# Binding an acyl carrier protein: a nonpolar patch with an acidic rim

An exposed helix offers a binder no deep pocket to fill. On this acyl carrier protein from Bacteroidales, the site combines a shallow nonpolar patch with a rim rich in carboxylates. A partner has to exclude water from the first while leaving the second solvated or paired.

The target sequence is: IFTMEINEFIEKFAEVVEVEDASALNADTKFRDLDEWSSLAGLSVITMFDEDFNVELTVAEFRQAVTVGDLYNMLEK

The starting binder, a 74-residue miniprotein of three helices, is: SDRRRERTAERLRRMMSRNISEALIELFREQFEEFRDEVERRRRDERDDERRRREIRLELLFVAEMADIFRAAR

Every structure and outcome here comes from computer modelling, with nothing measured at the bench. Each design adds mutations to the best one so far, called the template. Mutated residues belong to the binder, and the partners they touch belong to the target.

## The nonpolar patch and the binder's amino terminus

The first design combines L27K and M66Q. Leu27, on helix 2, rests against the target's Ile46, Leu57, Val59 and Phe62, while Met66, on helix 3, only grazes Leu43. The design comes out behind in the prediction, with no reliable bound arrangement. Placing a lysine charge among nonpolar side chains is a likely cost, though the two mutations are not separated.

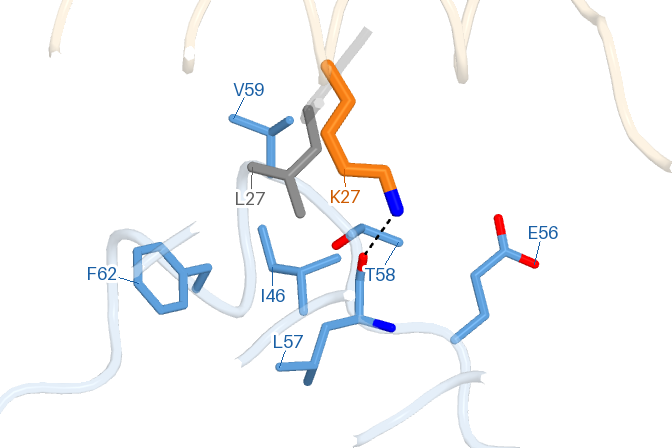
L27K beside the target's Ile46, Leu57, Val59 and Phe62, with the old side chain gray, the new one orange and target residues blue. Each close-up shows one of several predicted models, with close polar atoms joined by dashes; the description keeps to bonds found in a majority of the models.

Next come R4T and Q31R. Arg4, early in helix 1, hydrogen-bonds to the backbone of the target's Val17 and lies against Glu18, Leu40 and Ser44. Gln31, on helix 2, covers the target's Leu43, Ile46 and Phe62. The prediction puts this design far ahead, and it becomes the template.

Thr4 hydrogen-bonds to Glu18, and Arg31 lies against Ser39. Elsewhere, the binder's Leu24 gains Ile46 and Val59 and its Arg11 gains Met48, while Arg5, Thr8 and Ser21 give up their respective contacts with Leu40, Leu43 and Glu56. The binder seems to settle differently, and neither mutation can take the credit alone.

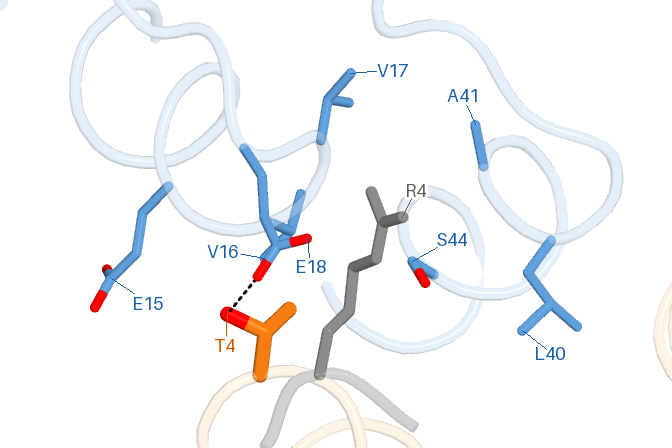
R4T near the target's Val17, Glu18, Leu40 and Ser44.

## The acidic rim and the adjoining helix face

R7Y, R14H, R18N and E34N form the next design. Arg7 and Arg14 on helix 1 and Arg18 in the following loop make salt bridges with the target's Glu15, Glu51 and Asp50, respectively; Glu34, on helix 2, touches Ser39. The design falls far behind in the prediction and finds no dependable pose. Largely neutral replacements probably leave those carboxylates unpaired.

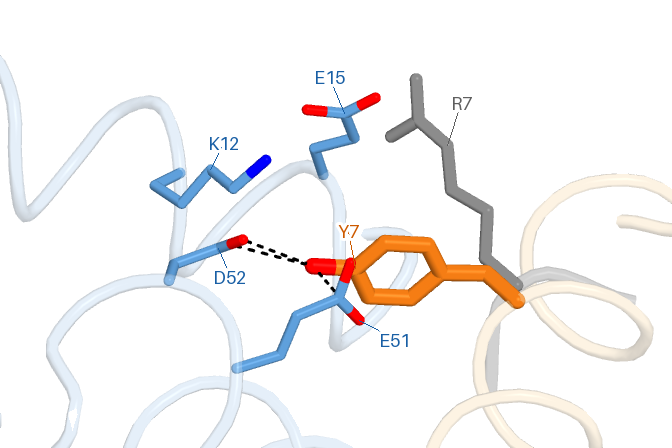
R7Y among the target's Lys12, Glu15, Glu51 and Asp52.

Another set, R7V, R18H, E34L and E38D, again changes the arginines paired with Glu15 and Asp50, along with Glu34 and Glu38, which respectively touch and hydrogen-bond to Ser39. It comes out far behind, its modelled placement uncertain. Valine has no charge and histidine usually little, so lost ion pairs are again a plausible cause.

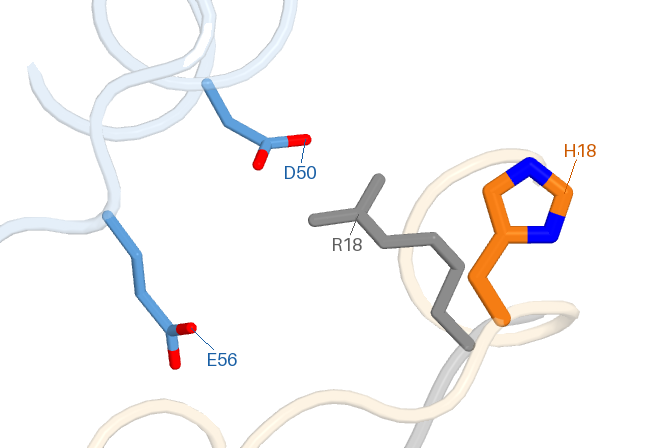
R18H near the target's Asp50 and Glu56.

L12Y, I20L, S21K and F32S act on more peripheral positions. Leu12, on helix 1, meets the target's Thr47; the loop residues Ile20 and Ser21 brush Glu56; Phe32, on helix 2, skims Leu40. In the prediction this design ends far behind, without a convincing complex. Such light contacts do not explain the loss, which may involve the binder's own packing.

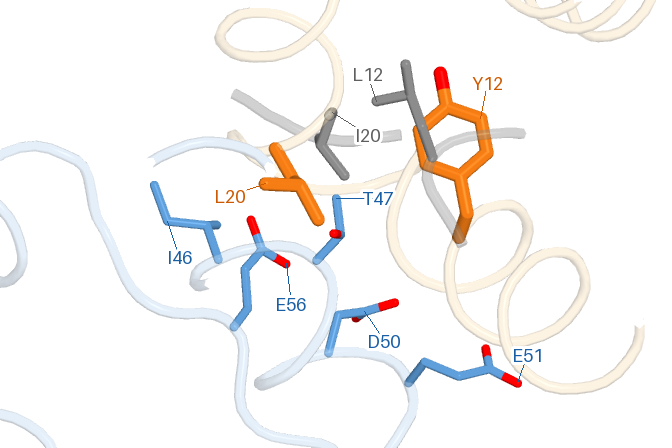
I20L and L12Y, overlaid on the template's pose, near the target's Ile46, Thr47, Asp50 and Glu56.

The following design carries T8S, R11N, M15K and E38T. Along helix 1, Thr8 hydrogen-bonds to the target's Ser44, Arg11 spans Thr47, Met48 and Glu51 while pairing with Asp52, and Met15 lies on Thr47 and Asp50. Glu38 bonds to Ser39. The combination comes out far behind, and the model cannot place it with confidence. One suspect is Asn11, which lacks arginine's reach and charge.

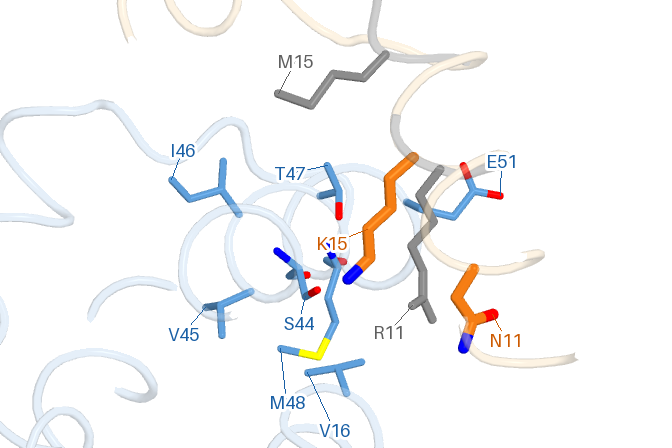
R11N and M15K, overlaid on the template's pose, near the target's Ser44, Thr47, Met48 and Glu51.

## The Ser39 and Leu40 corner and its surroundings

L12S, L24V, E34L and F35I alter residues across the site. Leu12 touches the target's Thr47, and on helix 2 Leu24 covers Ile46 and Val59, Glu34 meets Ser39, and Phe35 sits on Leu40. The prediction leaves this design far behind, with no settled binding mode. Smaller side chains at 12, 24 and 35 may cover too little of the target's surface.

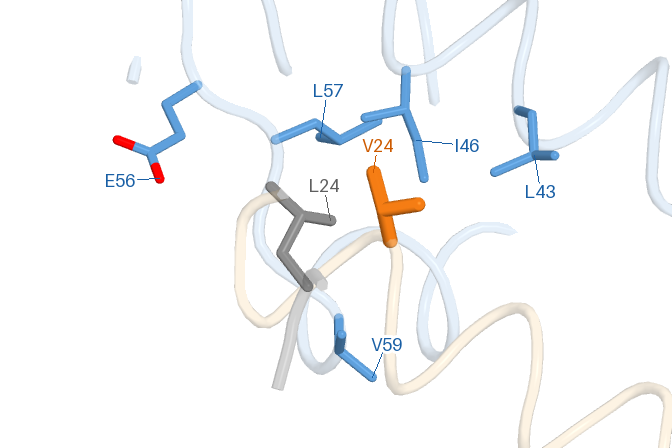
L24V beside the target's Leu43, Ile46 and Val59.

E34D is paired with F62N. Glu34 touches the target's Ser39, and the binder's own Phe62, on helix 3, rests on Leu40. This pair comes out far behind and yields no trustworthy pose. Asparagine is a poor substitute for a ring against leucine and could also loosen the helical bundle, although the shorter acid at 34 may contribute.

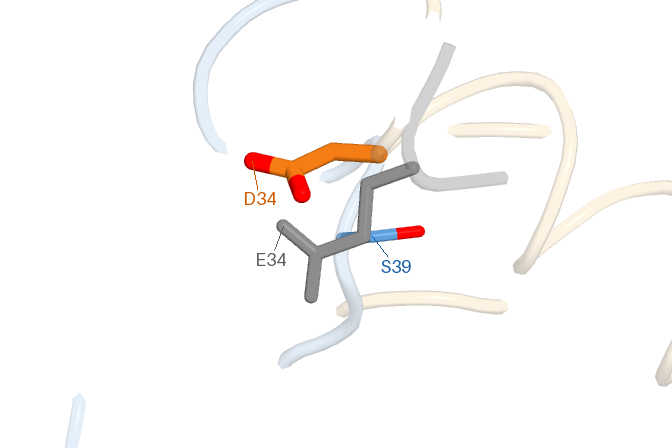
E34D, overlaid on the template's pose, beside the target's Ser39.

R7N and F35V change the partners of the target's Glu15 and Leu40, respectively. Again the modelled result is far behind the template, and no clear complex emerges. Asparagine cannot form a salt bridge, and valine is shorter than phenylalanine and less suited to a helix; either could matter.

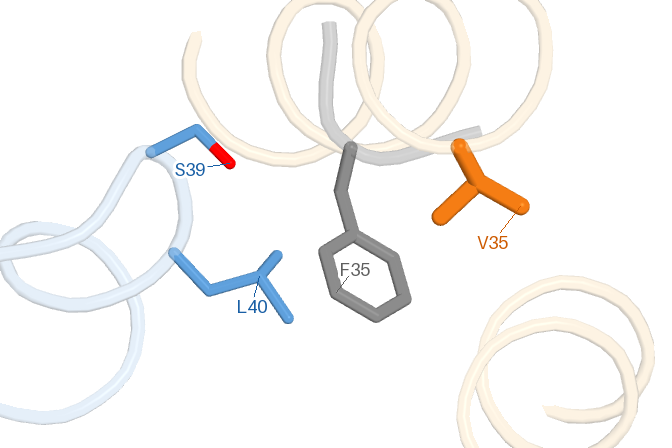
F35V, overlaid on the template's pose, next to the target's Ser39 and Leu40.

In the design with T4N and F32I, Thr4 is the hydrogen-bond partner of the target's Glu18, whereas Phe32 has only a glancing contact with Leu40. It lands far behind in the prediction, its pose unresolved. Asparagine can also donate hydrogen bonds, so the contacts offer no simple explanation; geometry at 4 or internal packing at 32 may be responsible.

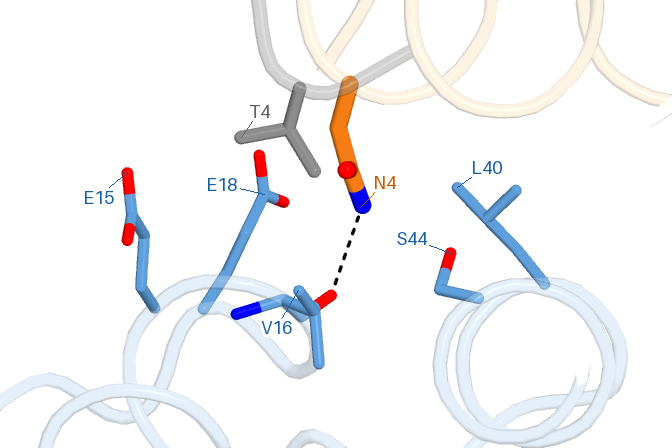
T4N near the target's Glu15, Val16 and Glu18.

R7F, S21K, F28D and F35P come together next. Arg7 pairs with the target's Glu15, Ser21 grazes Glu56, Phe28 on helix 2 covers Leu43, Ile46 and Thr47, and Phe35 covers Leu40. The design comes out far behind, with no credible docking. Aspartate would put a charge against the nonpolar patch, and proline probably disturbs helix 2.

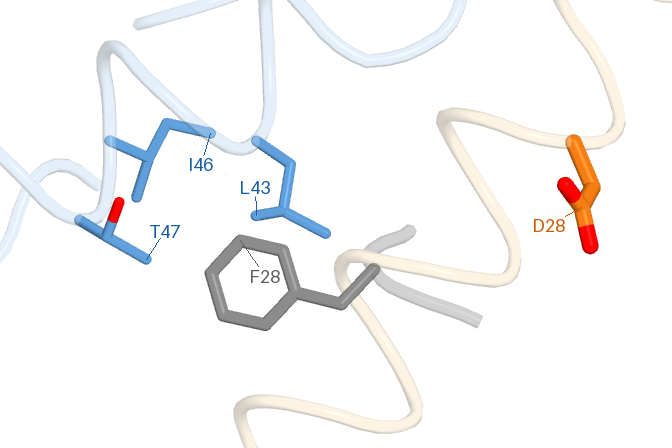
F28D, overlaid on the template's pose, facing the target's Leu43, Ile46 and Thr47.

T4N and F35V return alongside R11G and L27I. Thr4 bonds to Glu18, Phe35 meets Leu40, Arg11 reaches over Thr47, Met48 and Glu51 to Asp52, and Leu27 now rests only on Val59. The prediction ranks the design far behind and gives it no firm position. Glycine removes the whole side chain at 11 and tends to weaken helices, one of several possible costs.

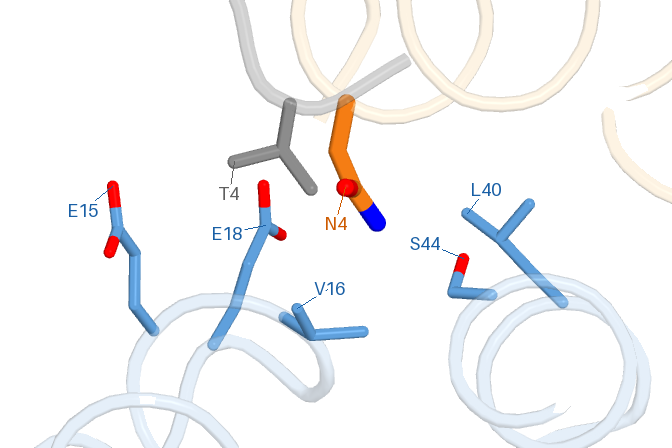
T4N with the target's Glu18, Leu40 and Ser44 among its surroundings.

Another design joins R7F, R11D, R31K and F62M. Arg7 and Arg11 pair with the target's Glu15 and Asp52, Arg31 touches Ser39, and the binder's Phe62 touches Leu40. It too comes out far behind, with its placement in doubt. Aspartate at 11 would face Glu51 and Asp52, presumably turning attraction into repulsion.

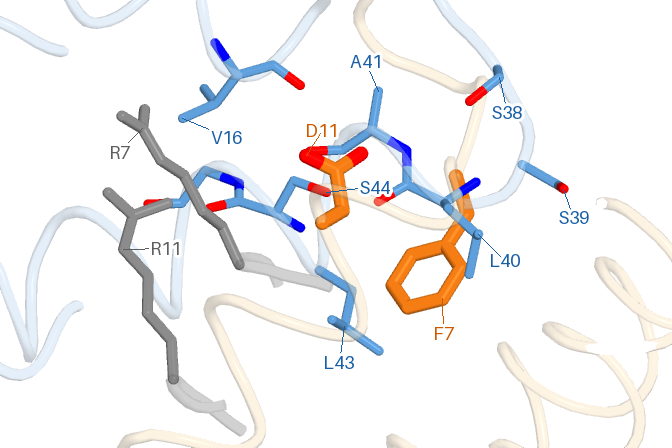
R11D and R7F, overlaid on the template's pose, with the target's Val16, Leu40, Leu43 and Ser44.

## The centre of the site and its polar borders

T8L, M15R, A23D and L27F involve helices 1 and 2. Thr8 hydrogen-bonds to the target's Ser44, Met15 lies on Thr47 and Asp50, Ala23 barely reaches Val59, and Leu27 rests against it. This design comes out ahead in the prediction and takes over as the template.

Leu8 lies against Leu40, Leu43 and Ser44, and Phe27 spreads over the target's Gly42, Ile46, Val59, Phe62 and Arg63. Arg15 touches Asp50 and pairs with Glu56, while Asp23 remains marginal. The binder's Phe35 gains a backbone hydrogen bond to Ser39, but its Arg11 leaves Thr47 and Met48, and its Arg31 comes near the like charge of Arg63. Broader nonpolar coverage and the new ion pair plausibly outweigh those costs, though no mutation is tested alone.

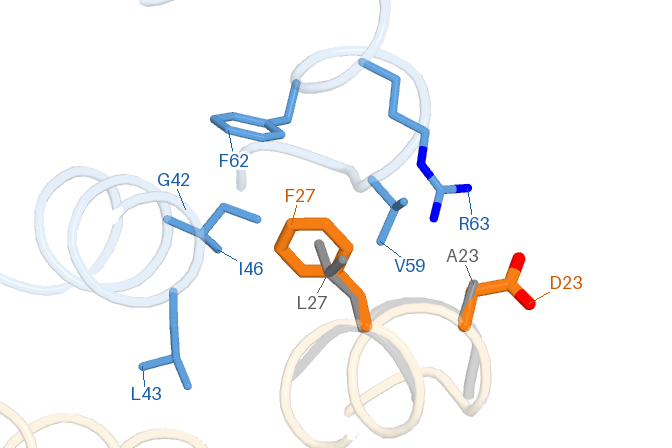
L27F and A23D near the target's Gly42, Ile46, Val59, Phe62 and Arg63.

R11K and R18K change the arginines paired with the target's Asp52 and Asp50; Arg11 also lies along Glu51. The prediction places the design behind. Both lysines keep the salt bridges, Lys11 adds Thr47, and the binder's Arg14 leans on Glu51, but its Leu8 loses Leu40. Charge alone seems insufficient: arginine's broader hydrogen-bonding group may position helix 1 better.

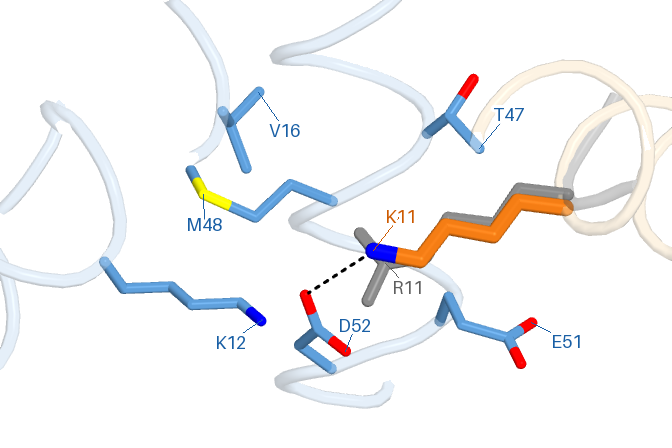
R11K near the target's Thr47, Glu51 and Asp52.

L8K accompanies E30D. Leu8 covers the target's Leu40, Leu43 and Ser44, whereas Glu30, on helix 2, hardly touches Arg63. The design comes out far behind, lacking a reliable modelled pose. The likelier culprit is Lys8, whose charge would be costly to bury against leucines.

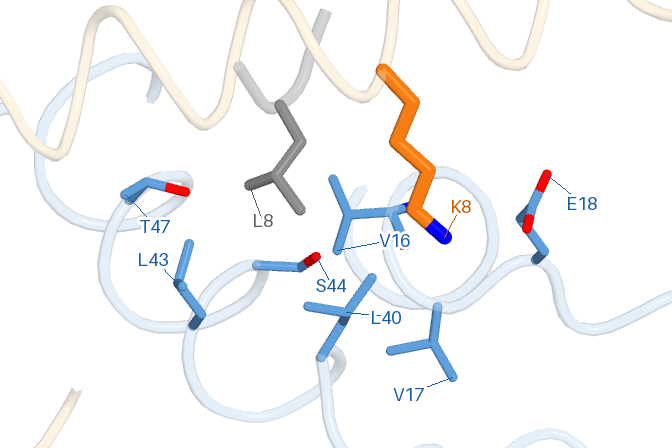
L8K, overlaid on the template's pose, beside the target's Leu40, Leu43 and Ser44.

The next combination is F28A, R31Q, R41A and E50P. Phe28 covers the target's Leu43 and Ile46, and Arg31 touches Ser39 close to Arg63. The binder's Arg41 and Glu50, on helices 2 and 3, have no lasting target contact. In the prediction, the design comes out behind.

Ala28 retains only Leu43, Gln31 brushes Ser39 and Leu40, and positions 41 and 50 stay clear of the target. The binder's Phe27 gains Leu43, Arg11 regains Thr47 and Arg15 pairs with Asp50, while Leu8 loses Ser44. These adjustments apparently fail to compensate for the missing ring, though the glutamine or proline could also count against the design.

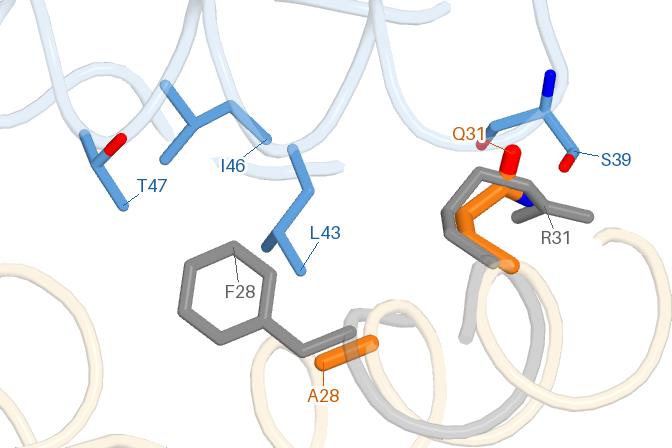
R31Q and F28A near the target's Ser39, Leu43 and Ile46.

L8I, R18F, R31L and E38D follow. Leu8 sits on Leu40, Leu43 and Ser44, Arg18 pairs with Asp50, Arg31 meets Ser39, and Glu38 only skims it. The design trails far behind in the prediction, with no well-defined complex. Phenylalanine forfeits the salt bridge, and isoleucine's branching near the backbone may fit less well than leucine.

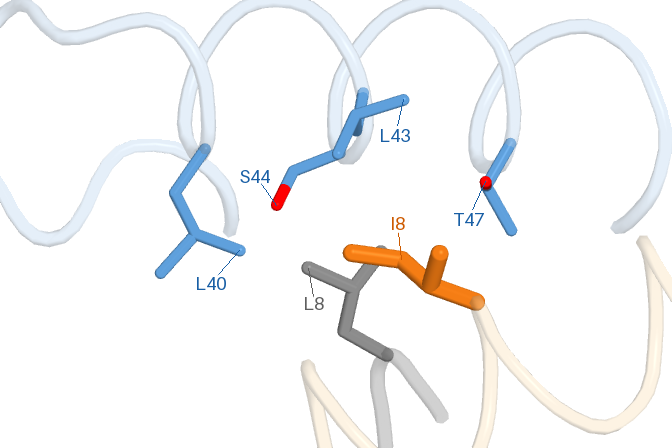
L8I beside the target's Leu40, Leu43, Ser44 and Thr47.

R11M, L24E, R31A and F35Y are made together. Arg11 engages the target's Glu51 and Asp52, Leu24 covers Ile46 and Val59, and Arg31 touches Ser39. Phe35 rests on Leu40 and bonds to Ser39 through the backbone. This design comes out far behind in the prediction.

Met11 touches only Thr47, Glu24 keeps only Val59, Ala31 meets Leu43, and Tyr35 preserves the old contacts. The binder's Arg7 switches from Glu15 to Asp52, and its Thr4 releases Glu18. New salt bridges from its Arg18 to Glu56 and Asp23 to Arg63 do not make up the difference. The likely costs are a displaced helix 1 and a charge brought to the nonpolar patch.

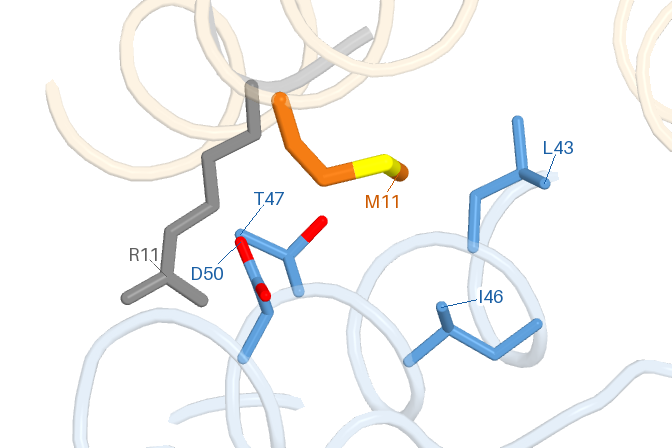
R11M, with the template overlaid on the new pose, near the target's Leu43, Ile46, Thr47 and Asp50.

## The interface as a whole

The best design carries R4T and Q31R together with T8L, M15R, A23D and L27F. It comes out far ahead of the start in the prediction, with a confidently modelled interface.

Its sequence is: SDRTRERLAERLRRRMSRNISEDLIEFFRERFEEFRDEVERRRRDERDDERRRREIRLELLFVAEMADIFRAAR

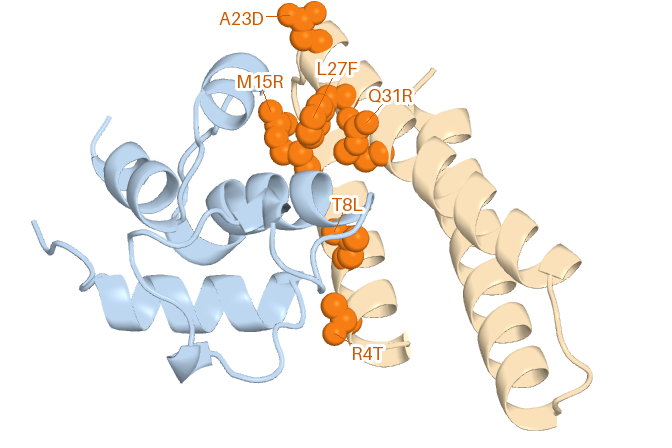
The final complex, with the target pale blue, the binder pale orange and side chains that differ from the start as orange spheres.

The predictions favor a nonpolar centre bordered by arginines, though grouped mutations leave individual contributions uncertain. In the centre, the binder's Leu8, Leu24, Phe27 and Phe28 cover the target's Leu40, Leu43, Ile46, Val59 and Phe62, and the binder's Phe35 and Phe62 close around Leu40. At the rim, arginines at binder positions 7, 11, 14, 15 and 18 meet Glu15, Asp52, Glu51, Glu56 and Asp50, respectively. The favored designs also keep Thr4 against the target's Glu18 and Arg31 beside Ser39.

The predictions disfavor designs that put charges at binder positions 8, 24, 27 or 28, shrink the aromatic side chains, or replace the rim arginines with neutral or acidic residues. Even lysine at 11 and 18 together is predicted to serve less well than arginine.